# Editing a nanobody against tyrosyl-DNA phosphodiesterase 2

Target, tyrosyl-DNA phosphodiesterase 2: MVLKKMQEAPESATVIFAGDTNLRDQEVTKCGGLPGNISDVWEFLGKPKHCQYTWDTQMNSNLGIRATCRHRFDRIFFRAAEGGGHIIPQSLDLLGLEKLDCGRFPSDHWGLLCTLDVIL

Starting nanobody, numbered sequentially: QVQLQESGGGLVQAGGSLRLSCAASGTIDRIYNMGWYRQAPGKEREFVATITYNGKTYYADSVKGRFTISRDNAKNTVYLQMNSLKPEDTAVYYCAVYAYYYRPSRYWGQGTQVTVSS

Predicted structure:
């Protein structure tokens, strides 16, 4: 599990995971949420609606699915280092929302762009 | 499209207190984090404090225990309570806000002068 790997890193390191977790909201809730020292960037930034879903049958025509279905499969987790400076997520947005010249999107999933400040 | 208005700076004796405010206005879909930086003459701008949308706070080591950052999300306003001021705190203090309108951007205020006399 990626969360276990993140917790195993040295306490002096900030650890970032970014990827397709294939998680549904119910699955996180059933497991009692994230460990207390690991944050989901989208939640950390106050759950901004404009970048909530990364898999969306209504907005992404590559999927070819007529029924409405949306998921936040792609996530960024971070575990802050103990002591020293800070790495602070500051913004989050979607990527890949523009179609290619061929008329398709770059992926079946939207990408994520996170801005982080490094405070020493 | 986003404008920041700082207030509350001034001249104070060492050991005194000041409260800075910064209100964000304009066309804004979402404000993320809000914070304060400062710049003394001949020095680079340095981090002072940040508060996240959810209220988590971060401070530079030089101000921990003396400064308190807070925010009012209904007013899109961030505050910096500065206690036990030292001459070394003398600087122009800048409000910094991350906000979303079409795309995320960081916005800076014009700055407010804080001068701490010995």
């Amino acid at each position: 599990m990626v969360l276990k790997k993140m917790q195993e890193a040295p306490e002096s390191a900030t650890v970032i995971f970014a990827g397709d977790t294939n998680l549904r909201d119910q699955e996180v809730t059933k497991c009692g949420g994230l460990p207390g020292n690991i944050s989901d960037v989208w939640e950390f930034l106050g759950k901004p609606k404009h970048c909530q879903y990364t898999w969306d049958t209504q907005m992404n025509s590559n999927l070819g699915i007529r029924a409405t279905c949306r998921h936040r499969f792609d996530r960024i987790f971070f575990r802050a280092a103990e002591g020293g400076g800070h790495i602070i997520p500051q913004s989050l947005d979607l990527l890949g929302l523009e179609k290619l010249d061929c008329g398709r999107f770059p992926s079946d999933h939207w990408g994520l762009l996170c801005t982080l400040d490094v405070i020493l | 499209q986003v404008q920041l208005q700082e207030s509350g700076g001034g001249l104070v004796q060492a050991g005194g207190s000041l409260r800075l405010s910064c209100a964000a206005s304009g066309t804004i879909d979402r404000i993320y984090n809000m914070g304060w930086y400062r710049q003394a003459p001949g020095k680079e701008r340095e981090f002072v404090a940040t508060i996240t949308y959810n209220g988590k706070t971060y401070y530079a080591d030089s101000v921990k225990g003396r400064f308190t950052i807070s925010r009012d999300n209904a007013k899109n306003t961030v505050y910096l309570q500065m206690n036990s001021l030292k001459p070394e705190d003398t600087a122009v203090y800048y409000c910094a806000v991350y906000a979303y309108y079409y795309r995320p951007s960081r916005y800076w205020g014009q700055g407010t002068q804080v001068t701490v006399s010995s």

All structures and binding effects are computed, not measured, and may be mistaken.

## Step 1

Binder Tyr98 touches target Gln90 and hydrogen-bonds to Asp117; binder Tyr100 touches target His50. What follows from Tyr98 to Glu and Tyr100 to Pro?

Prediction: A large loss, with no reliable binding position. Glutamate may repel target Asp117, and proline may distort CDR3.

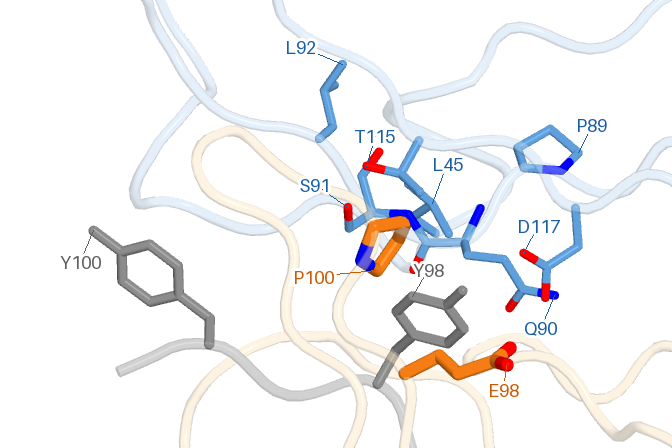
Tyr98 to Glu and Tyr100 to Pro (old gray, new orange), overlaid on the earlier pose near target Gln90 and Asp117 (blue). Here and below, any dashes link polar atoms that lie close in one sampled model; the text goes by what most predictions agree on, which may be fewer bonds.

## Step 2

Binder Tyr32 touches target Leu45, Pro48 and Ser91, hydrogen-bonding to His50 and the Leu92 backbone. Binder Tyr102 grazes target Asp93. What about Tyr32 to Arg with Tyr102 to Phe?

Prediction: The pair is predicted to destabilize the complex greatly, leaving its arrangement uncertain. Flexible arginine probably cannot replace the ring's packing.

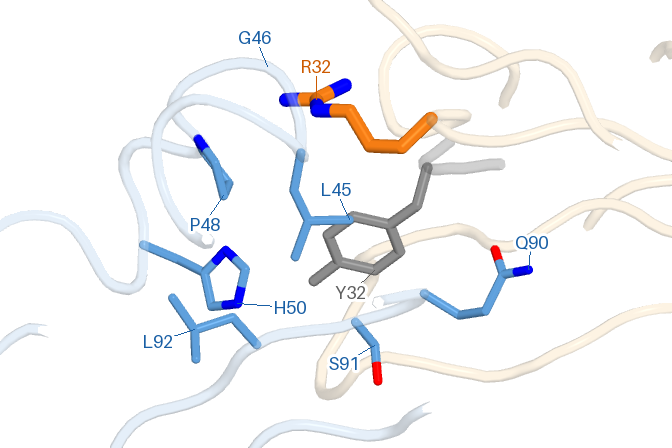
Tyr32 to Arg, near target Pro48 and His50.

## Step 3

Binder Thr50 brushes target Ile88 and Gln90, while binder Tyr100 meets target His50. How do Thr50 to Leu and Tyr100 to Thr fare?

Prediction: This variant is predicted to bind far worse and cannot be placed reliably. Leucine may crowd the target strand, or threonine may fall short of the histidine.

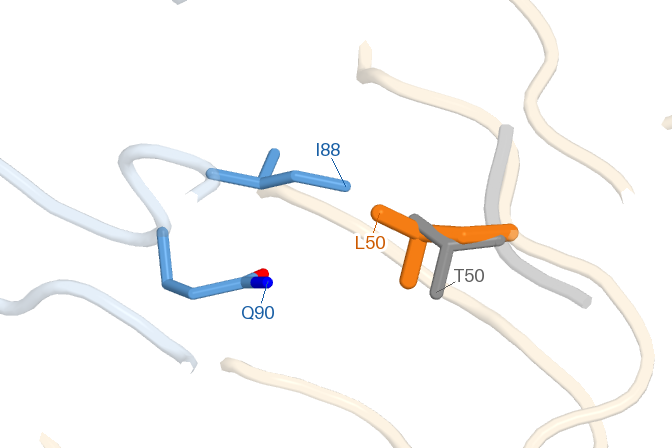
Thr50 to Leu, near target Ile88 and Gln90.

## Step 4

In CDR1, Arg30 touches target Pro48 and hydrogen-bonds to the Leu45 and Gly46 backbones. Binder Asn33 hydrogen-bonds to target Gln90 and the Pro89 backbone. What do Arg30 to Ile and Asn33 to Leu do?

Prediction: They are predicted to diminish binding sharply. No clear pose emerges, perhaps because neither new side chain can form hydrogen bonds.

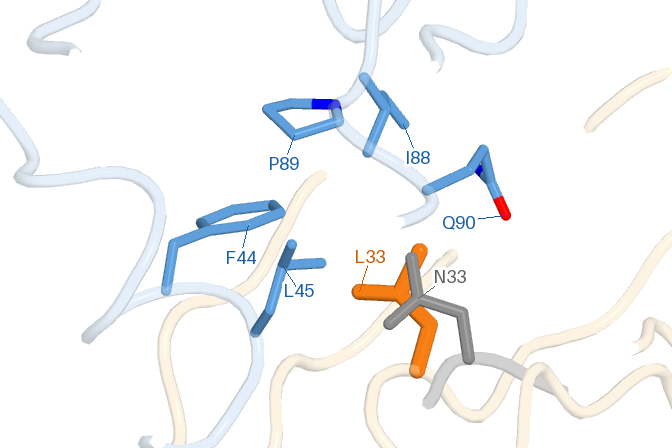
Asn33 to Leu, near target Pro89 and Gln90.

## Step 5

In CDR3, Tyr98 engages target Gln90 and Asp117, while binder Arg103 skims target Asp93. What comes of Tyr98 to Gly and Arg103 to Tyr?

Prediction: A large predicted loss, with uncertain contacts. Glycine removes both ring and hydroxyl, and may loosen the loop.

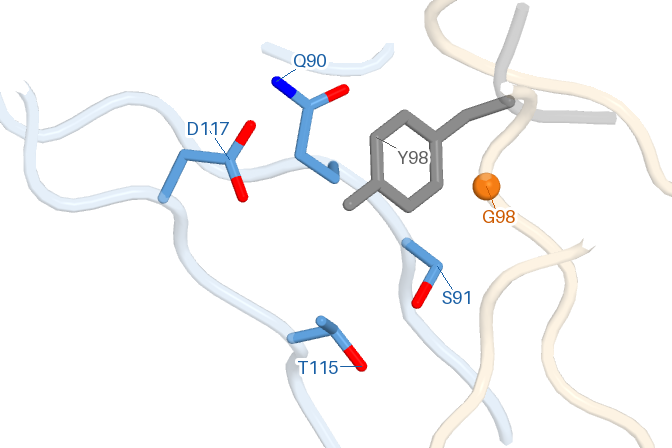
Tyr98 to Gly, near target Gln90 and Asp117.

## Step 6

Binder Tyr53 rests on target Gly46, and binder Arg106 forms a salt bridge with target Asp117. What about Tyr53 to Leu with Arg106 to Gly?

Prediction: The edits are predicted to be deleterious, so the starting design remains the best design so far. The pose is unresolved, but losing the charge pair plausibly contributes.

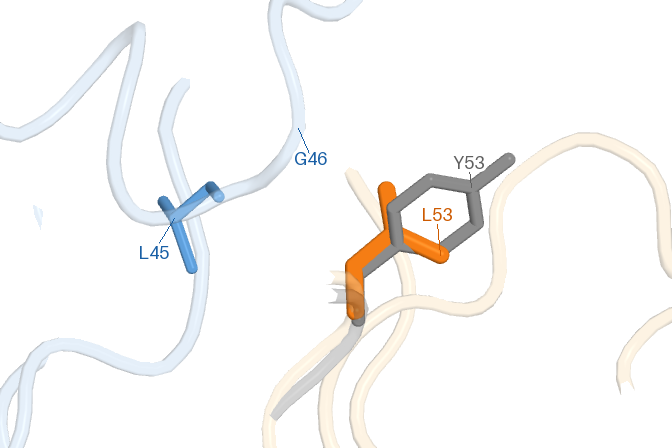
Tyr53 to Leu, overlaid on the earlier pose near target Leu45 and Gly46.

## Step 7

Binder Arg30 hydrogen-bonds to the target backbone at Leu45 and Gly46, as binder Asn54 does at Glu43 and Phe44. How do Arg30 to Ser and Asn54 to Tyr fare?

Prediction: Together they are predicted to boost binding, and both are carried forward. Ser30 only grazes target Pro48, Lys49 and His50. Binder Tyr54 lies against target Gly46, and binder Tyr59 gains a backbone hydrogen bond with target His86. Glycine leaves its backbone accessible to a flat ring, which may help offset the lost bonds.

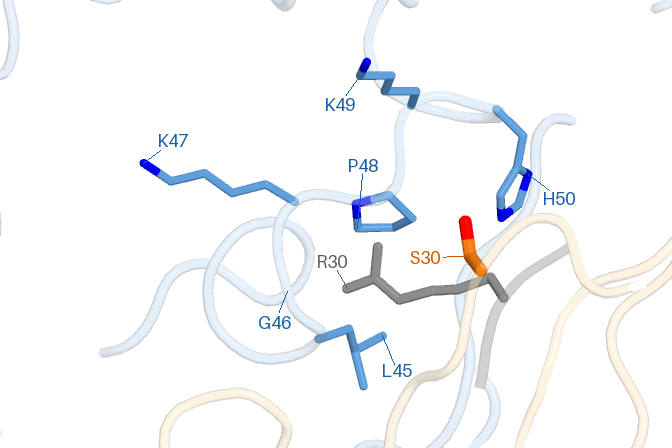
Arg30 to Ser, near target Leu45, Gly46 and Pro48.

## Step 8

Binder Ser30 skims the target's Pro48 loop, and Lys56 in CDR2 hardly reaches target Phe44. What follows from Ser30 to Phe and Lys56 to Arg?

Prediction: The pair is predicted to stabilize the complex and joins the best design so far. Phe30 covers target Leu45, Gly46 and Pro48; binder Arg56 lies against target Phe44; binder Tyr32 gains packing with target His50. Burying nonpolar surface and setting arginine's flat tip against a ring may both help.

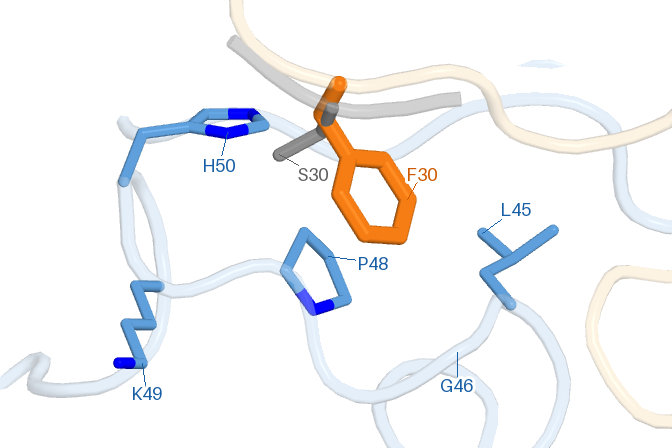
Ser30 to Phe, near target Leu45, Gly46 and Pro48.

## Step 9

Binder Phe30 covers target Leu45, Gly46 and Pro48, while binder Arg56 meets target Phe44. What do Phe30 to Asp and Arg56 to Lys do?

Prediction: The variant is predicted to bind worse and is dropped. Asp30 touches target Pro48 and His50 and hydrogen-bonds to the Lys49 and His50 backbones. Binder Lys56 finds no lasting partner, and binder Tyr32 loses target Gln90. The new bonds apparently cannot repay the lost packing.

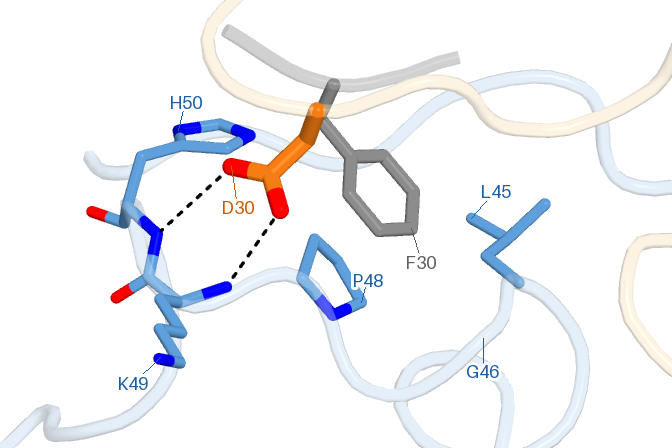
Phe30 to Asp, near target Lys49 and His50.

## Step 10

Binder Phe30 and Tyr54 both lie against the target's Gly46 loop. What about Phe30 to Ser with Tyr54 to Ile?

Prediction: A large predicted loss. Ser30 merely brushes target Pro48 and His50, while binder Ile54 meets target Phe44. Binder Tyr32 loses packing with target His50, and framework Tyr37 loses its hydrogen bond to target Asp117. Removing both rings may shift the whole binder.

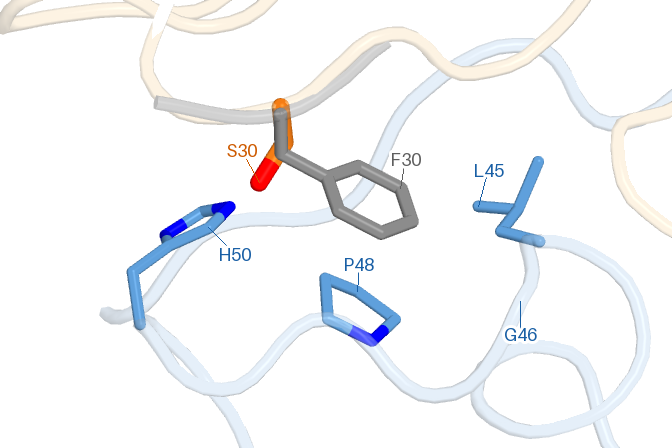
Phe30 to Ser, near target Pro48 and His50.

## Step 11

Binder Asn33 hydrogen-bonds to target Pro89 and Gln90, and binder Tyr98 to target Asp117. How do Asn33 to Tyr and Tyr98 to His fare?

Prediction: They are predicted to be strongly deleterious, with no dependable pose. Tyrosine may be too bulky beside the strand, and histidine too short to reach the aspartate.

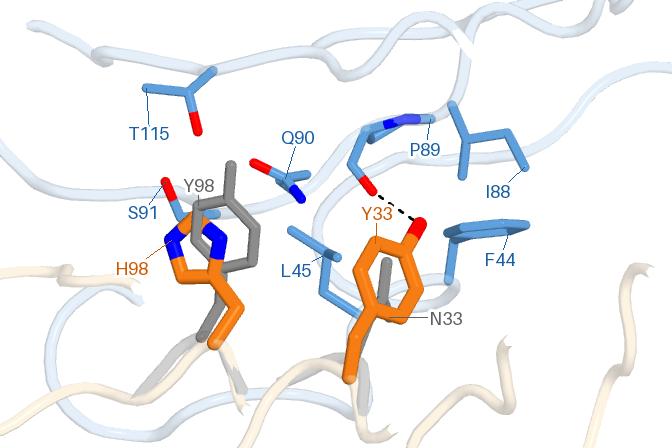
Asn33 to Tyr and Tyr98 to His, near target Pro89 and Gln90.

## Step 12

Binder Phe30 covers the target's Leu45 patch, and binder Asn33 bonds to target Pro89 and Gln90. What comes of Phe30 to Asp and Asn33 to Gly?

Prediction: Modelled binding is far worse, and the placement unclear. CDR1 probably loses nonpolar packing and hydrogen bonds at once.

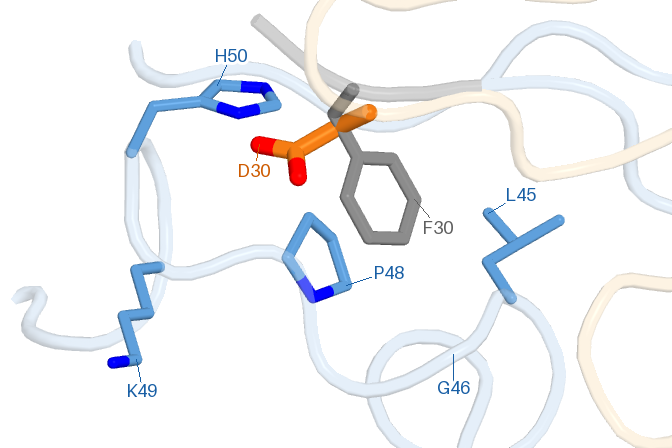
Phe30 to Asp, overlaid on the earlier pose near target Leu45 and Pro48.

## Step 13

Binder Asn33 bonds to the target strand at Pro89 and Gln90; binder Thr52 touches target Phe44. What about Asn33 to Arg with Thr52 to Ser?

Prediction: These edits are predicted to destabilize the complex severely. Contacts are uncertain, but arginine may overfill the site, while serine lacks threonine's methyl group for packing.

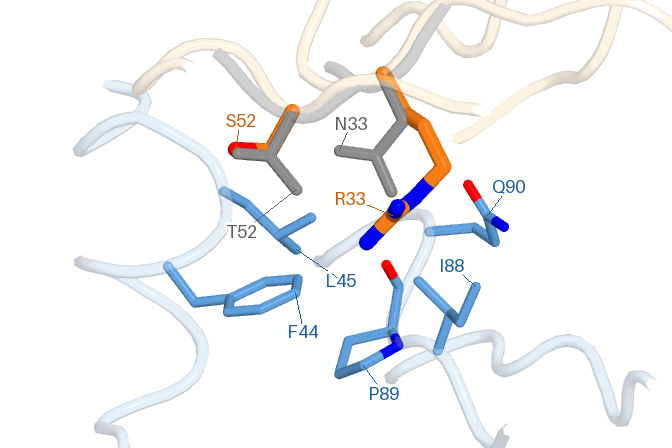
Asn33 to Arg and Thr52 to Ser, overlaid on the earlier pose near target Phe44 and Gln90.

## Step 14

Binder Asn33 meets target Pro89 and Gln90, and binder Tyr58 lies against target Phe44, His86 and Ile88. What do Asn33 to Phe and Tyr58 to Val do?

Prediction: The predicted loss is large, with no settled arrangement. Phenylalanine cannot supply the amide's hydrogen bonds, and valine probably cannot span the tyrosine's largely nonpolar patch.

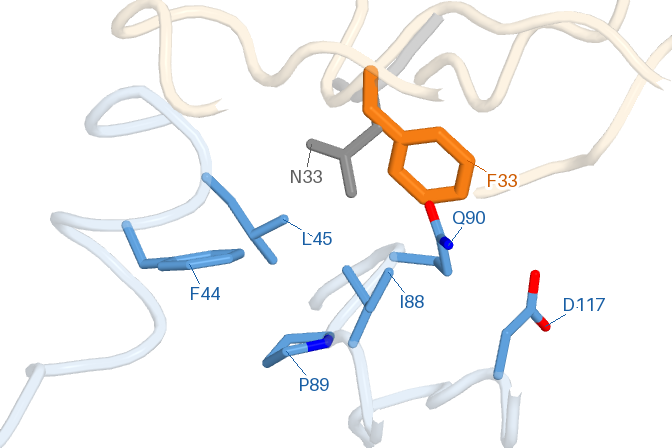
Asn33 to Phe, overlaid on the earlier pose near target Pro89 and Gln90.

## Step 15

Binder Asn33 engages target Pro89 and Gln90, whereas binder Tyr59 only brushes target His86. What follows from Asn33 to Leu and Tyr59 to Phe?

Prediction: The design is predicted to bind far worse, and its pose is doubtful. Leucine roughly matches asparagine in size and the other edit is mild, which suggests that polarity matters at position 33.

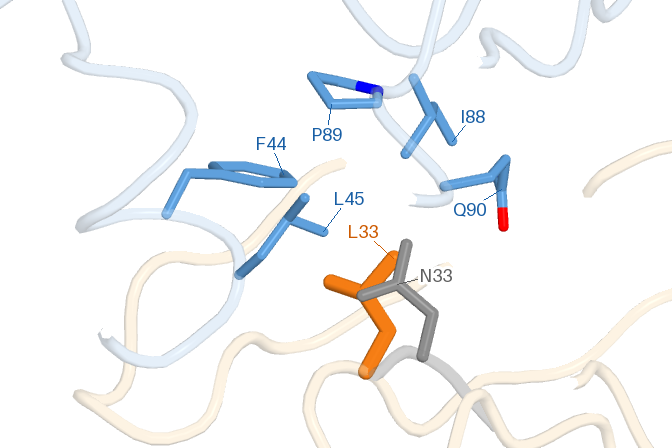
Asn33 to Leu, near target Ile88, Pro89 and Gln90.

## Step 16

Binder Phe30 rests on target Leu45, Gly46 and Pro48; binder Ala99 has no consistent target partner. How do Phe30 to Arg and Ala99 to Ser fare?

Prediction: They are predicted to diminish binding greatly, leaving no trustworthy pose. Lost ring packing may contribute, but the starting design accommodates Arg30, so contacts do not fully explain this result.

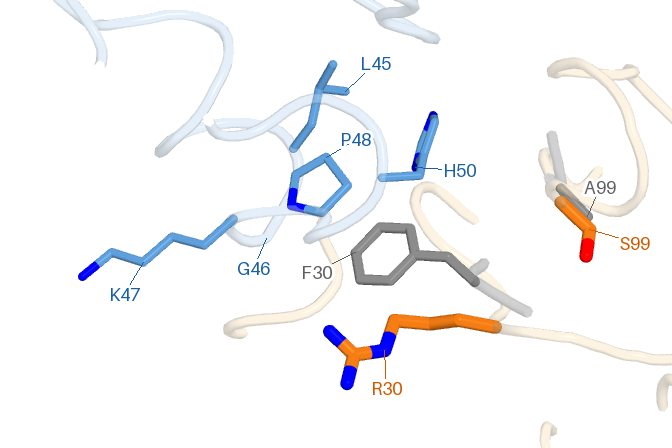
Phe30 to Arg and Ala99 to Ser, near target Leu45 and Pro48.

## Step 17

Binder Tyr32 bridges the target's His50 loop and Gln90–Leu92 strand, while binder Tyr58 covers target Phe44, His86 and Ile88. What about Tyr32 to Asp with Tyr58 to Met?

Prediction: A large predicted loss, with the interface unresolved. Aspartate may bury a charge where a ring sat, and methionine offers no flat face.

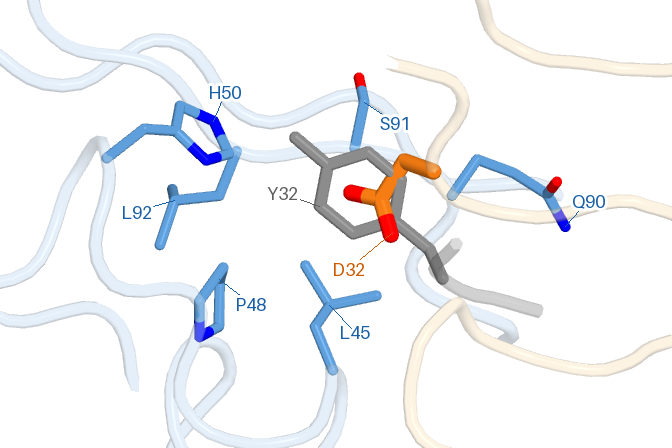
Tyr32 to Asp, near target His50 and Leu92.

## Step 18

Binder Tyr32 hydrogen-bonds to target His50 and Leu92, and binder Tyr54 touches target Gly46. What comes of Tyr32 to Val and Tyr54 to Val?

Prediction: The pair is predicted to be highly deleterious, and the binder's position becomes uncertain. Valine has no hydroxyl and probably lacks the reach of either ring.

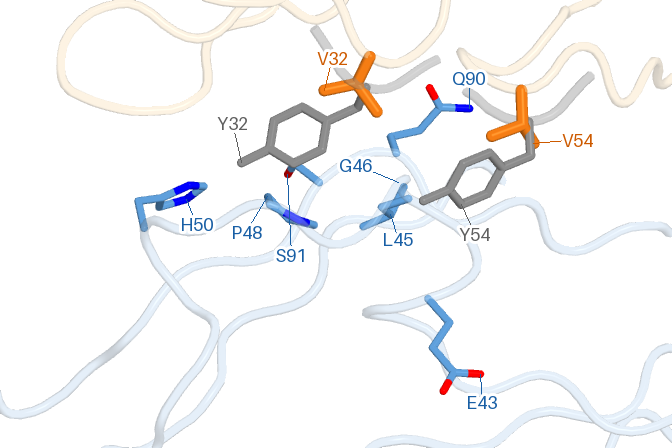
Tyr32 to Val and Tyr54 to Val, near target Gly46 and His50.

## Step 19

Binder Tyr32 sits among target Leu45, Pro48, His50 and Gln90–Leu92, with binder Tyr54 against target Gly46. What do Tyr32 to Pro and Tyr54 to Leu do?

Prediction: They are predicted to destabilize the complex greatly. Pro32 retains only target Leu45, and binder Leu54 has no stable contact. Binder Tyr98 gains target Ser91 and Thr115 but loses its Asp117 hydrogen bond, while binder Tyr100 gains target Pro48. Binder Tyr53 and Tyr58 lose target Gly46 and His86, respectively. The interface seems to shift toward CDR3 at CDR2's expense.

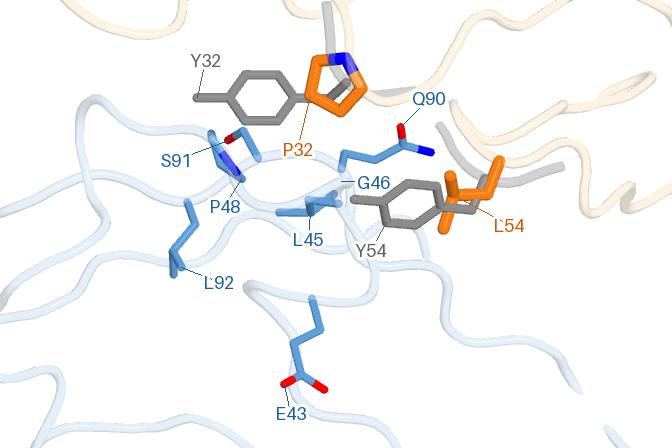
Tyr32 to Pro and Tyr54 to Leu, near target Leu45 and Gly46.

## The final design

The best design comes from step 8 and carries Arg30 to Phe, Asn54 to Tyr and Lys56 to Arg. It is predicted to bind far better than the start, with moderate confidence in its modelled interface.

Final sequence: QVQLQESGGGLVQAGGSLRLSCAASGTIDFIYNMGWYRQAPGKEREFVATITYYGRTYYADSVKGRFTISRDNAKNTVYLQMNSLKPEDTAVYYCAVYAYYYRPSRYWGQGTQVTVSS

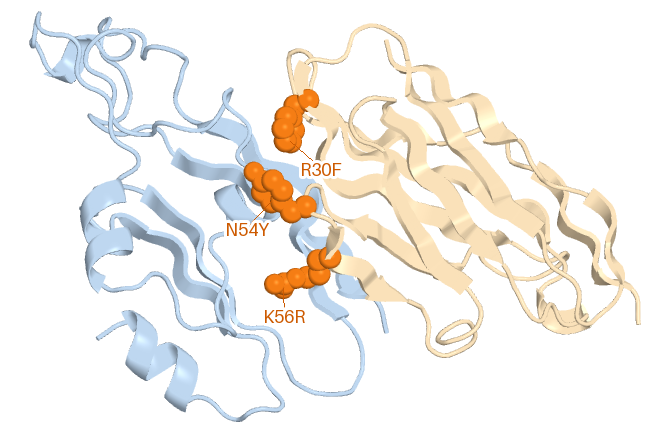
The final complex, with the target pale blue, the binder pale orange and changed side chains as orange spheres.

## What this target wants

Every step pairs two edits, so individual preferences are inferences. The predictions favor keeping binder Tyr32, whose ring and hydroxyl link a target loop and strand, and binder Asn33, a compact amide bonding to target Pro89 and Gln90. They also favor binder Tyr58 over target Phe44, His86 and Ile88, and binder Tyr98 and Arg106 as hydrogen-bond and charge partners for target Asp117.

Around that core, the predictions favor aromatic rings at binder positions 30 and 54 against the target's Gly46 loop, and arginine at 56 against target Phe44. They disfavor replacing binder Asn33, trading interface rings for small or aliphatic side chains, and placing acidic residues at binder positions 30, 32 or 98.